# Substitutions in a minibinder for an actinomycete carrier domain-containing protein

The target is a carrier domain-containing protein from Actinomycetes.

Target sequence: MSGPRDDATPPPEPGVAVTEACVRREDLLDTEYEPPDSELEARIAGVEAAVLGIDRVSRTDSFFELGGTSLHAVRICARIERTLGYRALPMWLIECDVLQAFAARIASEGMGVDG

Starting minibinder: NGSIIQINRIDKKRFDELLEEYGEEMGNFLAIGYNLIEELPGLERFEVEQKSPKTILVRLIVDAKVEPEIIEDMRIMFRRTAEYYGKKFEVEVV

The two are predicted to dock like this:
């Protein structure tokens, strides 16, 4: 059991001078970074990065390999709804744990028709 | 008319059995609750009751130290999950 502490949990508080760095993706994964391929992917990646406390998320990154937990998934999805206006469920992130796949799931469920 | 499922410290074998017994809808709630019990300091108890075919009650017993924003995020996501499956969602926080 890993206990309540999560190494990927974001540390910074709003309104504090920037004196801390987020954890760098390359310290967690050795795969090549691939930037988000759409505005939706980029916005979701930003929310994931902020909640996980890392500097960036590759479109090919697994949420779980980045250290994502169920609590992170709850918080990410709540923030996606609050800030982006899309419906997102934690189980979608668990089922579609790669950023590209998660974004596609949100688009198909929350943005209307995939045409 | 309803059943109460209390999730505190359920070992993995028992949890897997619960997932097999319940469909995707209840399984989703059970999986989230199981993980949150271990992940969130101060979440003391998580209960799910299907009070009727359309109504699910989720009861969260939390320590005062849990940040209110985390509680609100949980409340919203359980509500959205229930709504996705066509259920009315009620939450009680203690």
């Amino acid at each position: 059991m890993s206990g309540p502490r999560d190494d990927a949990t974001p540390p910074p508080e709003p309104g504090v001078a920037v004196t801390e760095a987020c954890v760098r993706r390359e310290d967690l994964l050795d795969t090549e970074y691939e930037p988000p391929d759409s505005e939706l992917e980029a916005r979701i990646a930003g929310v994931e990065a902020a909640v996980l406390g890392i500097d960036r998320v590759s479109r090919t990154d697994s949420f779980f390999e980045l250290g994502g937990t169920s609590l992170h998934a709850v918080r990410i999805c709540a923030r996606i709804e609050r800030t982006l206006g899309y419906r997102a469920l934690p189980m979608w992130l668990i089922e579609c744990d790669v950023l590209q796949a998660f974004a596609a799931r949100i688009a198909s469920e929350g943005m209307g028709v995939d045409g | 008319n309803g059943s109460i499922i209390q999730i505190n410290r359920i070992d993995k074998k028992r949890f897997d059995e619960l997932l097999e017994e319940y469909g995707e809808e209840m399984g989703n709630f059970l999986a989230i609750g199981y993980n949150l019990i271990e992940e969130l300091p101060g979440l003391e108890r998580f209960e799910v009751e299907q009070k009727s075919p359309k109504t699910i009650l989720v009861r969260l017993i939390v320590d005062a130290k849990v940040e209110p924003e985390i509680i609100e995020d949980m409340r919203i996501m359980f509500r959205r999950t229930a709504e996705y499956y066509g259920k009315k969602f009620e939450v009680e926080v203690v």

All structures and binding effects here are computed by a model, not measured.

## P41N+M74F

How does the starting binder fare with P41N in a loop and M74F in helix 3?

Result: The design ranks far lower, so the start remains the incumbent. Binder P41 has no stable target contact, and M74 only grazes target V74. The variant cannot be placed reliably, which leaves the cause open: phenylalanine may crowd the interface, or losing proline may loosen the loop.

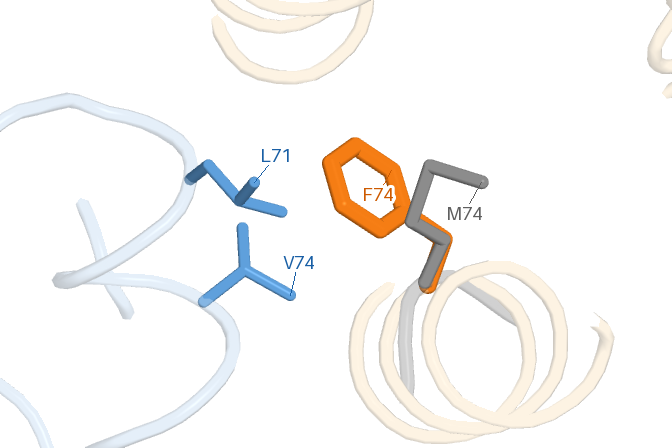
M74F near target L71 and V74, with the old side chain gray, the new one orange and target residues blue. These views use one predicted model apiece and draw its polar contacts as dashes; only those that persist from model to model count as bonds in the text.

## E25A+N28D

What do E25A and N28D, both in helix 2, do?

Result: The pair is predicted to be advantageous and gives a new incumbent. Binder position 25 makes no lasting contact before or after. D28 rests against target M91 as asparagine did, despite bringing a negative charge near target E95. Elsewhere, binder L40 gains contact with target L71. That hydrophobic packing may help, but neither substitution can be credited separately.

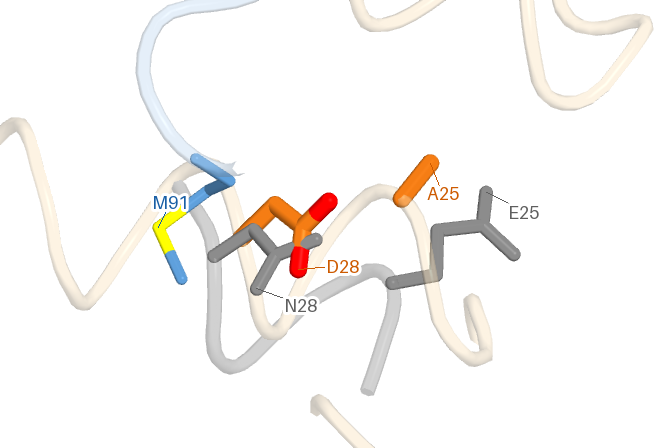
N28D and E25A, shown with target M91.

## E69D+R80Y

What happens when helix 3 takes E69D+R80Y?

Result: It ranks far below the incumbent. Binder E69 forms salt bridges with target R75 and R82, whereas the shorter aspartate reaches only R75. Y80 still lies against target E81 but lacks the charge for arginine's salt bridge. Weaker charge pairing at both positions is a plausible cause.

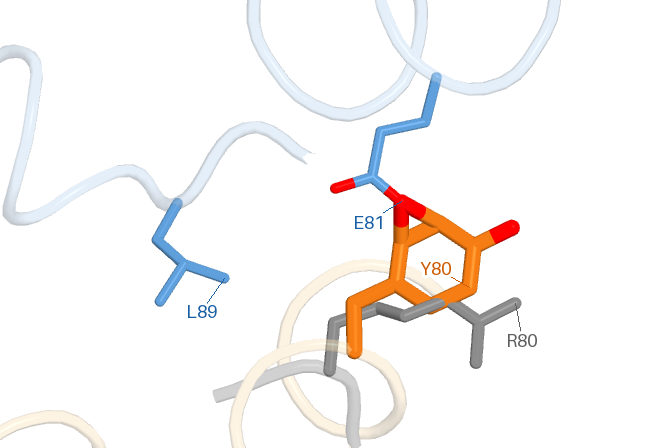
R80Y beside target E81 and L89.

## E39L+I70L

How does leucine do at both positions, with E39L in helix 2 and I70L in helix 3?

Result: This is predicted to be severely damaging. Binder E39 sits against target T69 and S70 and hydrogen-bonds to the backbone of S70 and L71. Leucine's side chain cannot make those bonds and only brushes the site. Binder L70 keeps the contact with target R75 and adds L71, so position 39 is the likelier source of the loss.

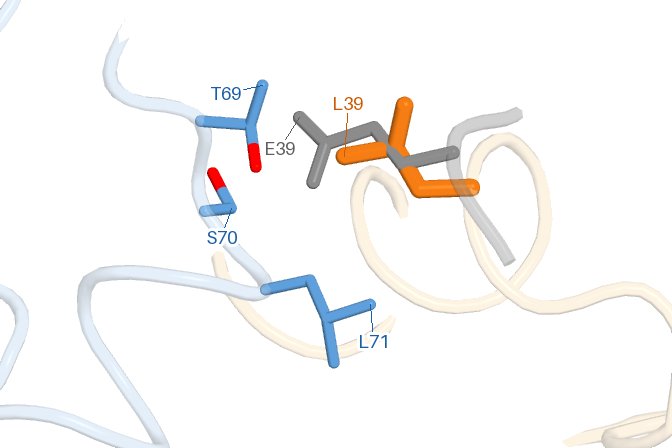
E39L with target T69, S70 and L71.

## L36Y+E39Y

What comes of placing tyrosines in helix 2 with L36Y+E39Y?

Result: The design falls far below the incumbent, and its placement on the target is uncertain. In the incumbent, binder L36 contacts target L71 while E39 bonds to the backbone there. Large rings on neighboring helical turns may not fit, and neither offers glutamate's carboxylate.

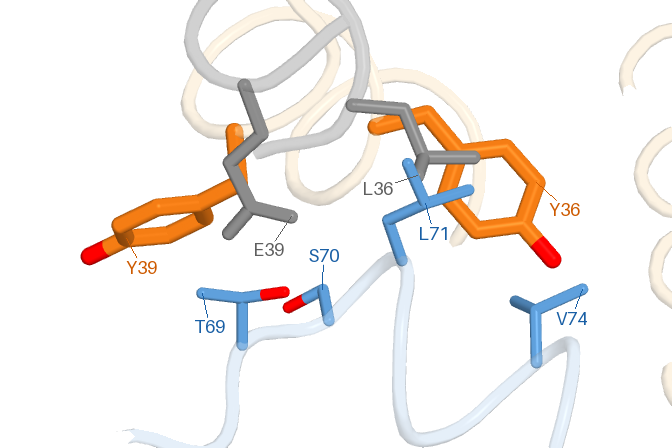
E39Y and L36Y laid onto the earlier design's pose, with target T69, S70, L71 and V74.

## E39T+R80M

Where does E39T+R80M, spanning helices 2 and 3, rank?

Result: Far lower. Binder T39 retains contact with target T69 and a hydrogen bond to the L71 backbone, but lets go of S70. M80 touches target E81 without a salt bridge. Binder N35 also loses its bond to target S70, and I32 its contact with target P90. New contacts, from binder I76 to target A78 and R82 and from binder R79 to target E81, apparently fail to compensate.

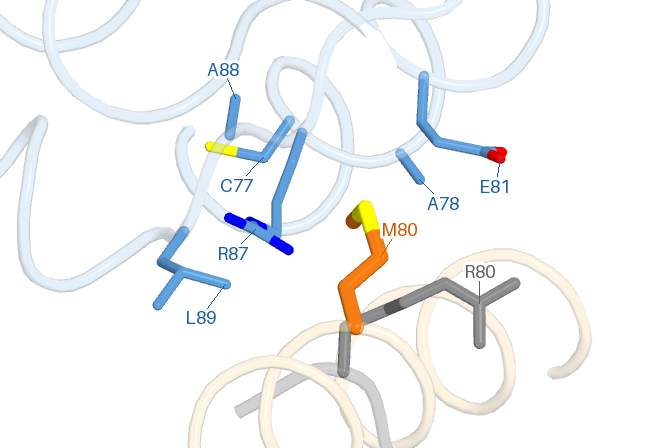
R80M among target C77, A78, E81, R87, A88 and L89.

## F29I+I76L

What is the effect of F29I in helix 2 with I76L in helix 3?

Result: The design ranks higher and becomes the incumbent. Binder position 29 has no persistent target contact in either form. I76 merely skims target E81, while L76 settles against A78, E81 and R82. Leucine branches farther from the backbone, which may help it reach alanine and the nonpolar stems of the charged residues. An indirect contribution from F29I remains possible.

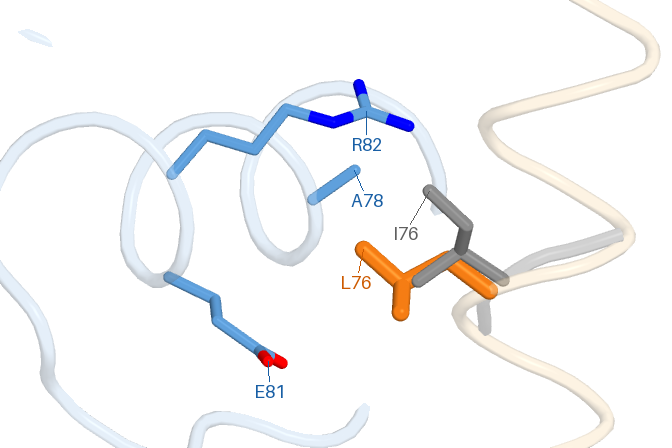
I76L facing target A78, E81 and R82.

## L36M+R80L

How does the binder respond to L36M+R80L?

Result: These substitutions are predicted to be damaging, and the incumbent stays. Binder M36 covers target S70 and L71 just as leucine does. L80 keeps contact with target E81 but cannot pair with its charge. The missing salt bridge is the clearest explanation, though methionine's flexibility could also carry a cost.

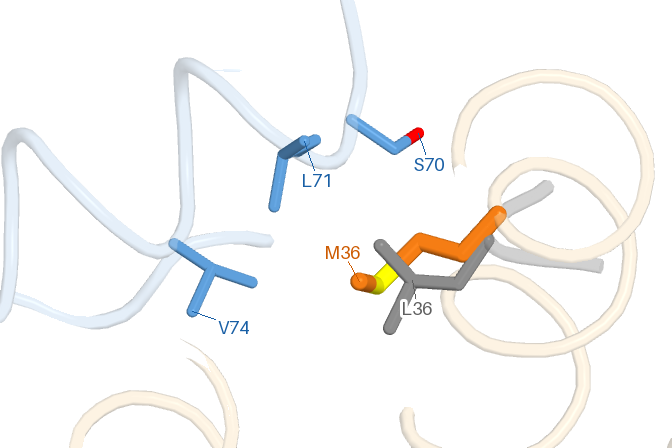
L36M next to target S70, L71 and V74.

## L76V+Y84R

What does L76V+Y84R do to helix 3?

Result: The design ranks lower. The shorter binder V76 loses target A78 and R82 and scarcely reaches E81. Binder Y84 lies against target R87, L89, W92 and E109 and hydrogen-bonds to E109. R84 keeps L89 and W92 and forms a salt bridge with E109, but approaches the positive target R105. Binder E69 gains a salt bridge with target R79, while binder R80 nears target R87. Reduced packing and like-charge repulsion may outweigh the new bridges.

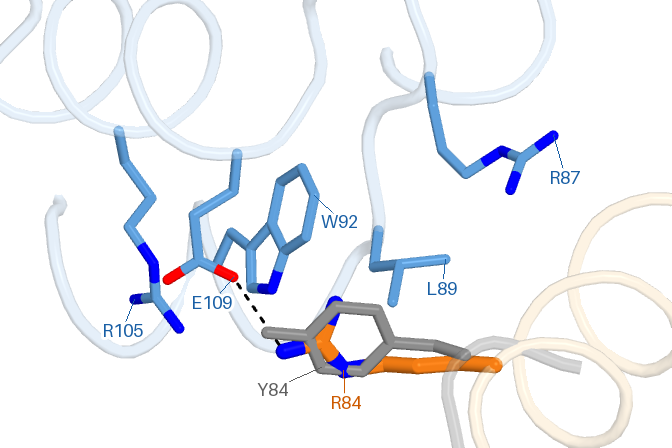
Y84R with target R87, L89, W92, R105 and E109.

## E39I+Y84K

What follows from E39I in helix 2 and Y84K in helix 3?

Result: The predicted damage is large. Binder I39 touches target T69, S70 and L71 without the backbone hydrogen bonds, and binder N35 loses its bond to S70. Of tyrosine's partners, K84 retains only target L89, and it too sits near target R105. Binder E83 gains a salt bridge with target R87, although binder R80 brings a like charge against that residue. Both ends of the interface appear compromised.

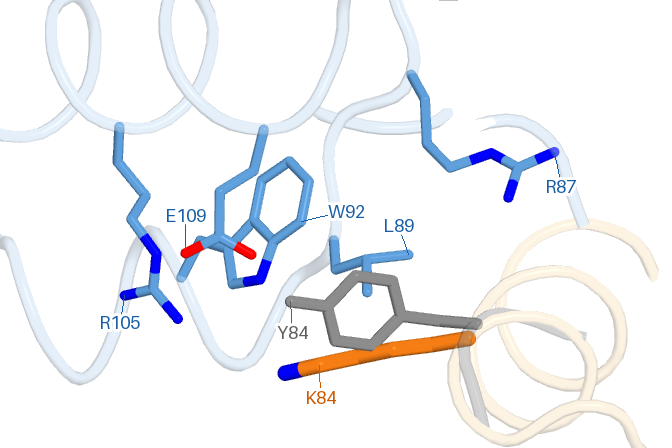
Y84K with target R87, L89, W92, R105 and E109.

## E39M+L76N

How does E39M+L76N compare with the incumbent?

Result: It ranks much lower and has no dependable bound arrangement. Methionine has roughly the reach of binder E39 but lacks its strong hydrogen-bond acceptors. Asparagine puts a small polar group where binder L76 meets target A78, E81 and R82. Either could be responsible.

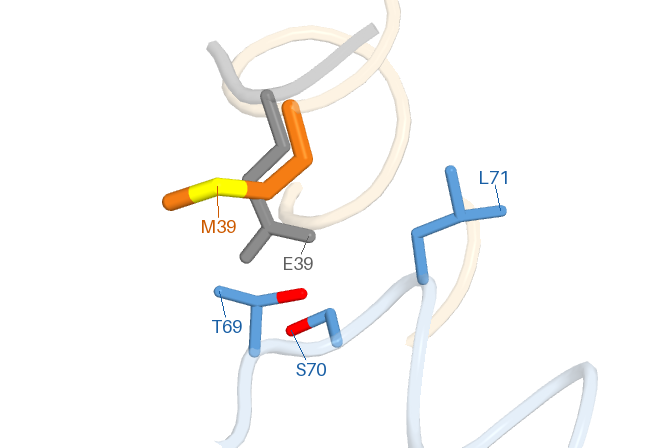
E39M near target T69, S70 and L71.

## D28R+E39Y

What if helix 2 carries D28R+E39Y?

Result: The combination is predicted to be strongly damaging. Binder R28 might be expected to pair with target E95, but it makes only glancing contact with that residue and M91. Y39 rests on target T69 alone, without the backbone bonds. Binder I7 picks up target T69, while binder E69 loses its salt bridge to target R75. The lost polar contacts probably matter most.

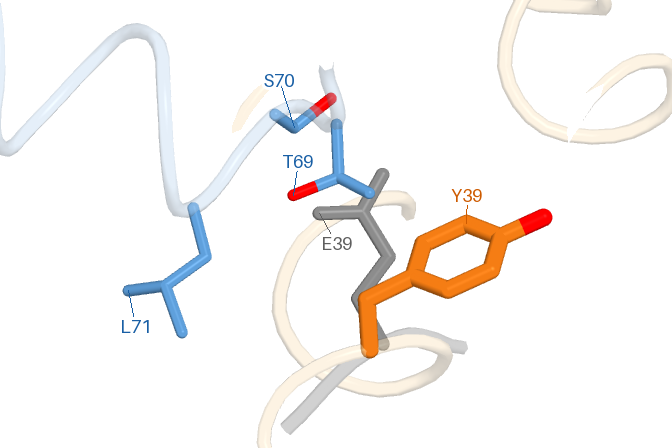
E39Y beside target T69, S70 and L71.

## E39K+R80H

What does the pair E39K+R80H bring?

Result: A far lower rank. Binder K39 makes no sustained target contact, plausibly because a positive amine cannot accept hydrogen bonds from backbone NH groups. H80 forms a hydrogen bond with target E81 in place of the salt bridge. The disruption spreads, as binder E69 and I70 lose target R75 and binder L76 loses target E81.

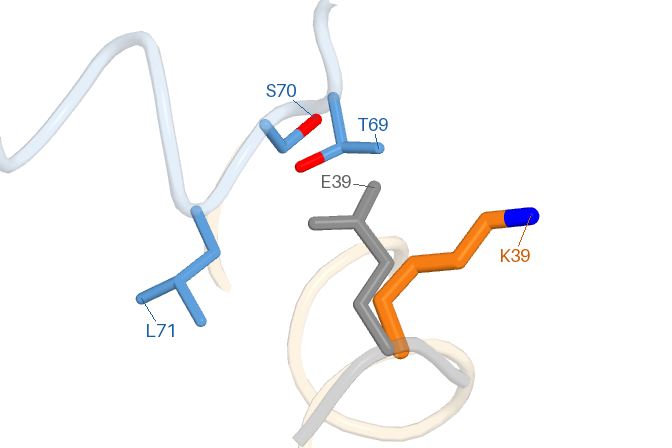
E39K with target T69, S70 and L71.

## E39M+D73H

How do E39M and the helix 3 substitution D73H fare together?

Result: They are predicted to be very damaging, and the model finds no convincing placement. In the incumbent, binder D73 bridges target R75 and R82 and lies against A78. Histidine removes that negative charge as methionine removes the one at position 39, so each helix probably loses a polar anchor.

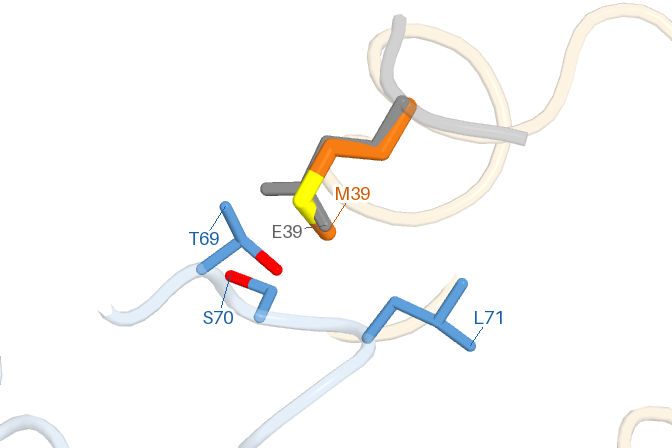
E39M laid onto the earlier design's pose, with target T69, S70 and L71.

## D28N+L36F

What happens in helix 2 with D28N+L36F?

Result: The design ranks below the incumbent. Binder N28, the starting residue, keeps contact with target M91. F36 adds target V74 to S70 and L71. Around target M91, binder I32 drops away while binder Y84 and Y85 make contact. The larger ring may shift the fit, but undoing N28D could also contribute, and the contacts do not settle it.

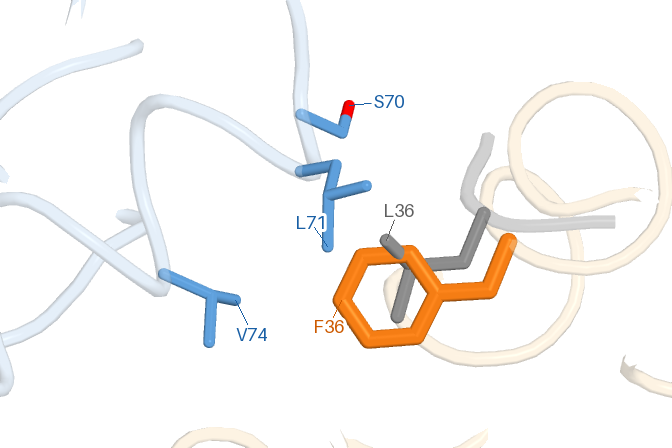
L36F against target S70, L71 and V74.

## L36R+M77F

What is the outcome of L36R in helix 2 with M77F in helix 3?

Result: This design ranks far lower. Binder R36 exchanges leucine's packing on target S70 and L71 for a backbone hydrogen bond with S70, and binder E39 loses its bonds to both. Binder M77 nestles among target V74, C77, A78 and P90, whereas F77 reaches only V74 and P90. A rigid ring seems less able to follow this surface than flexible methionine.

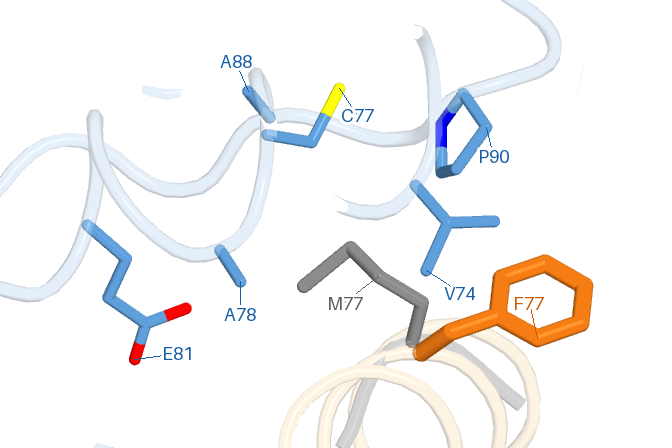
M77F among target V74, C77, A78, E81, A88 and P90.

## F15L+R45N

What do F15L in helix 1 and R45N in strand 1 do?

Result: They are predicted to be advantageous, and the design takes over as incumbent. Neither binder position holds a contact with the target before or after, so the contacts do not explain the gain. An effect on the binder's own fold or overall charge is possible.

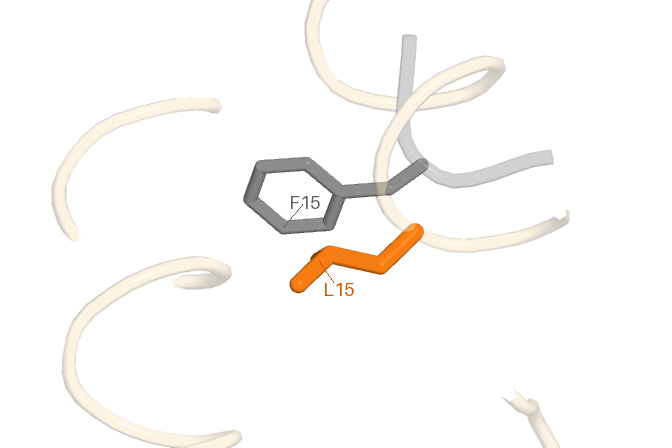
F15L, with no target residue close enough to be drawn.

## D73Y+L76Q

How does helix 3 take D73Y+L76Q?

Result: The design ranks well below the incumbent, a large drop, with no trustworthy position on the target. Tyrosine cannot reproduce the salt bridges from binder D73 to target R75 and R82. Glutamine adds polarity where binder L76 rests on target A78 and E81. Both changes could weaken this patch.

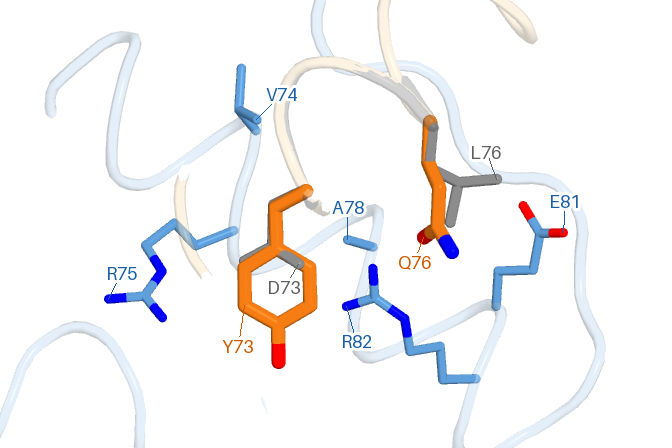
D73Y and L76Q laid onto the earlier design's pose, with target V74, R75, A78, E81 and R82.

## The final design

The best design carries F15L+E25A+N28D+F29I+R45N+I76L. It ranks far higher than the start, and its interface is predicted with confidence.

Final sequence: NGSIIQINRIDKKRLDELLEEYGEAMGDILAIGYNLIEELPGLENFEVEQKSPKTILVRLIVDAKVEPEIIEDMRLMFRRTAEYYGKKFEVEVV

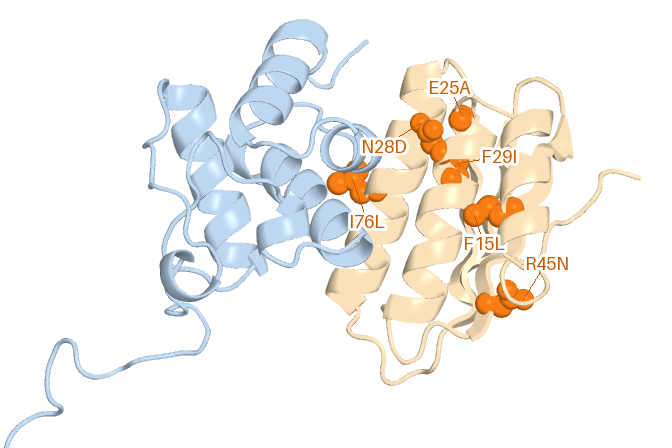
The final complex, with the target pale blue, the binder pale orange and side chains that differ from the start as orange spheres.

## What does this target want from a binder?

The predictions favor polar anchors surrounding well-fitted hydrophobic side chains. Because substitutions come in pairs, the preference at each position is an inference.

On binder helix 2, they favor glutamate at 39 to bond with the backbone of target S70 and L71, supported by binder N35. Every design replacing E39 ranks far lower. Leucine suits binder positions 36 and 40 beside target L71, while binder D28 and I32 cover target M91.

On binder helix 3, they favor the acids E69 and D73 opposite target R75, with D73 also reaching R82, and arginine at 80 opposite target E81. Binder I70 lies against target R75, L76 supplies reach toward target A78, and flexible M77 fits between target V74 and P90. Tyrosine at 84 combines packing on target L89 and W92 with a hydrogen bond to E109.

The predictions argue against trading these anchors for hydrophobic contact, putting aromatic rings at binder 36, 73, 74 or 77, using short or polar side chains at 76, and placing a positive charge at 84 near target R105.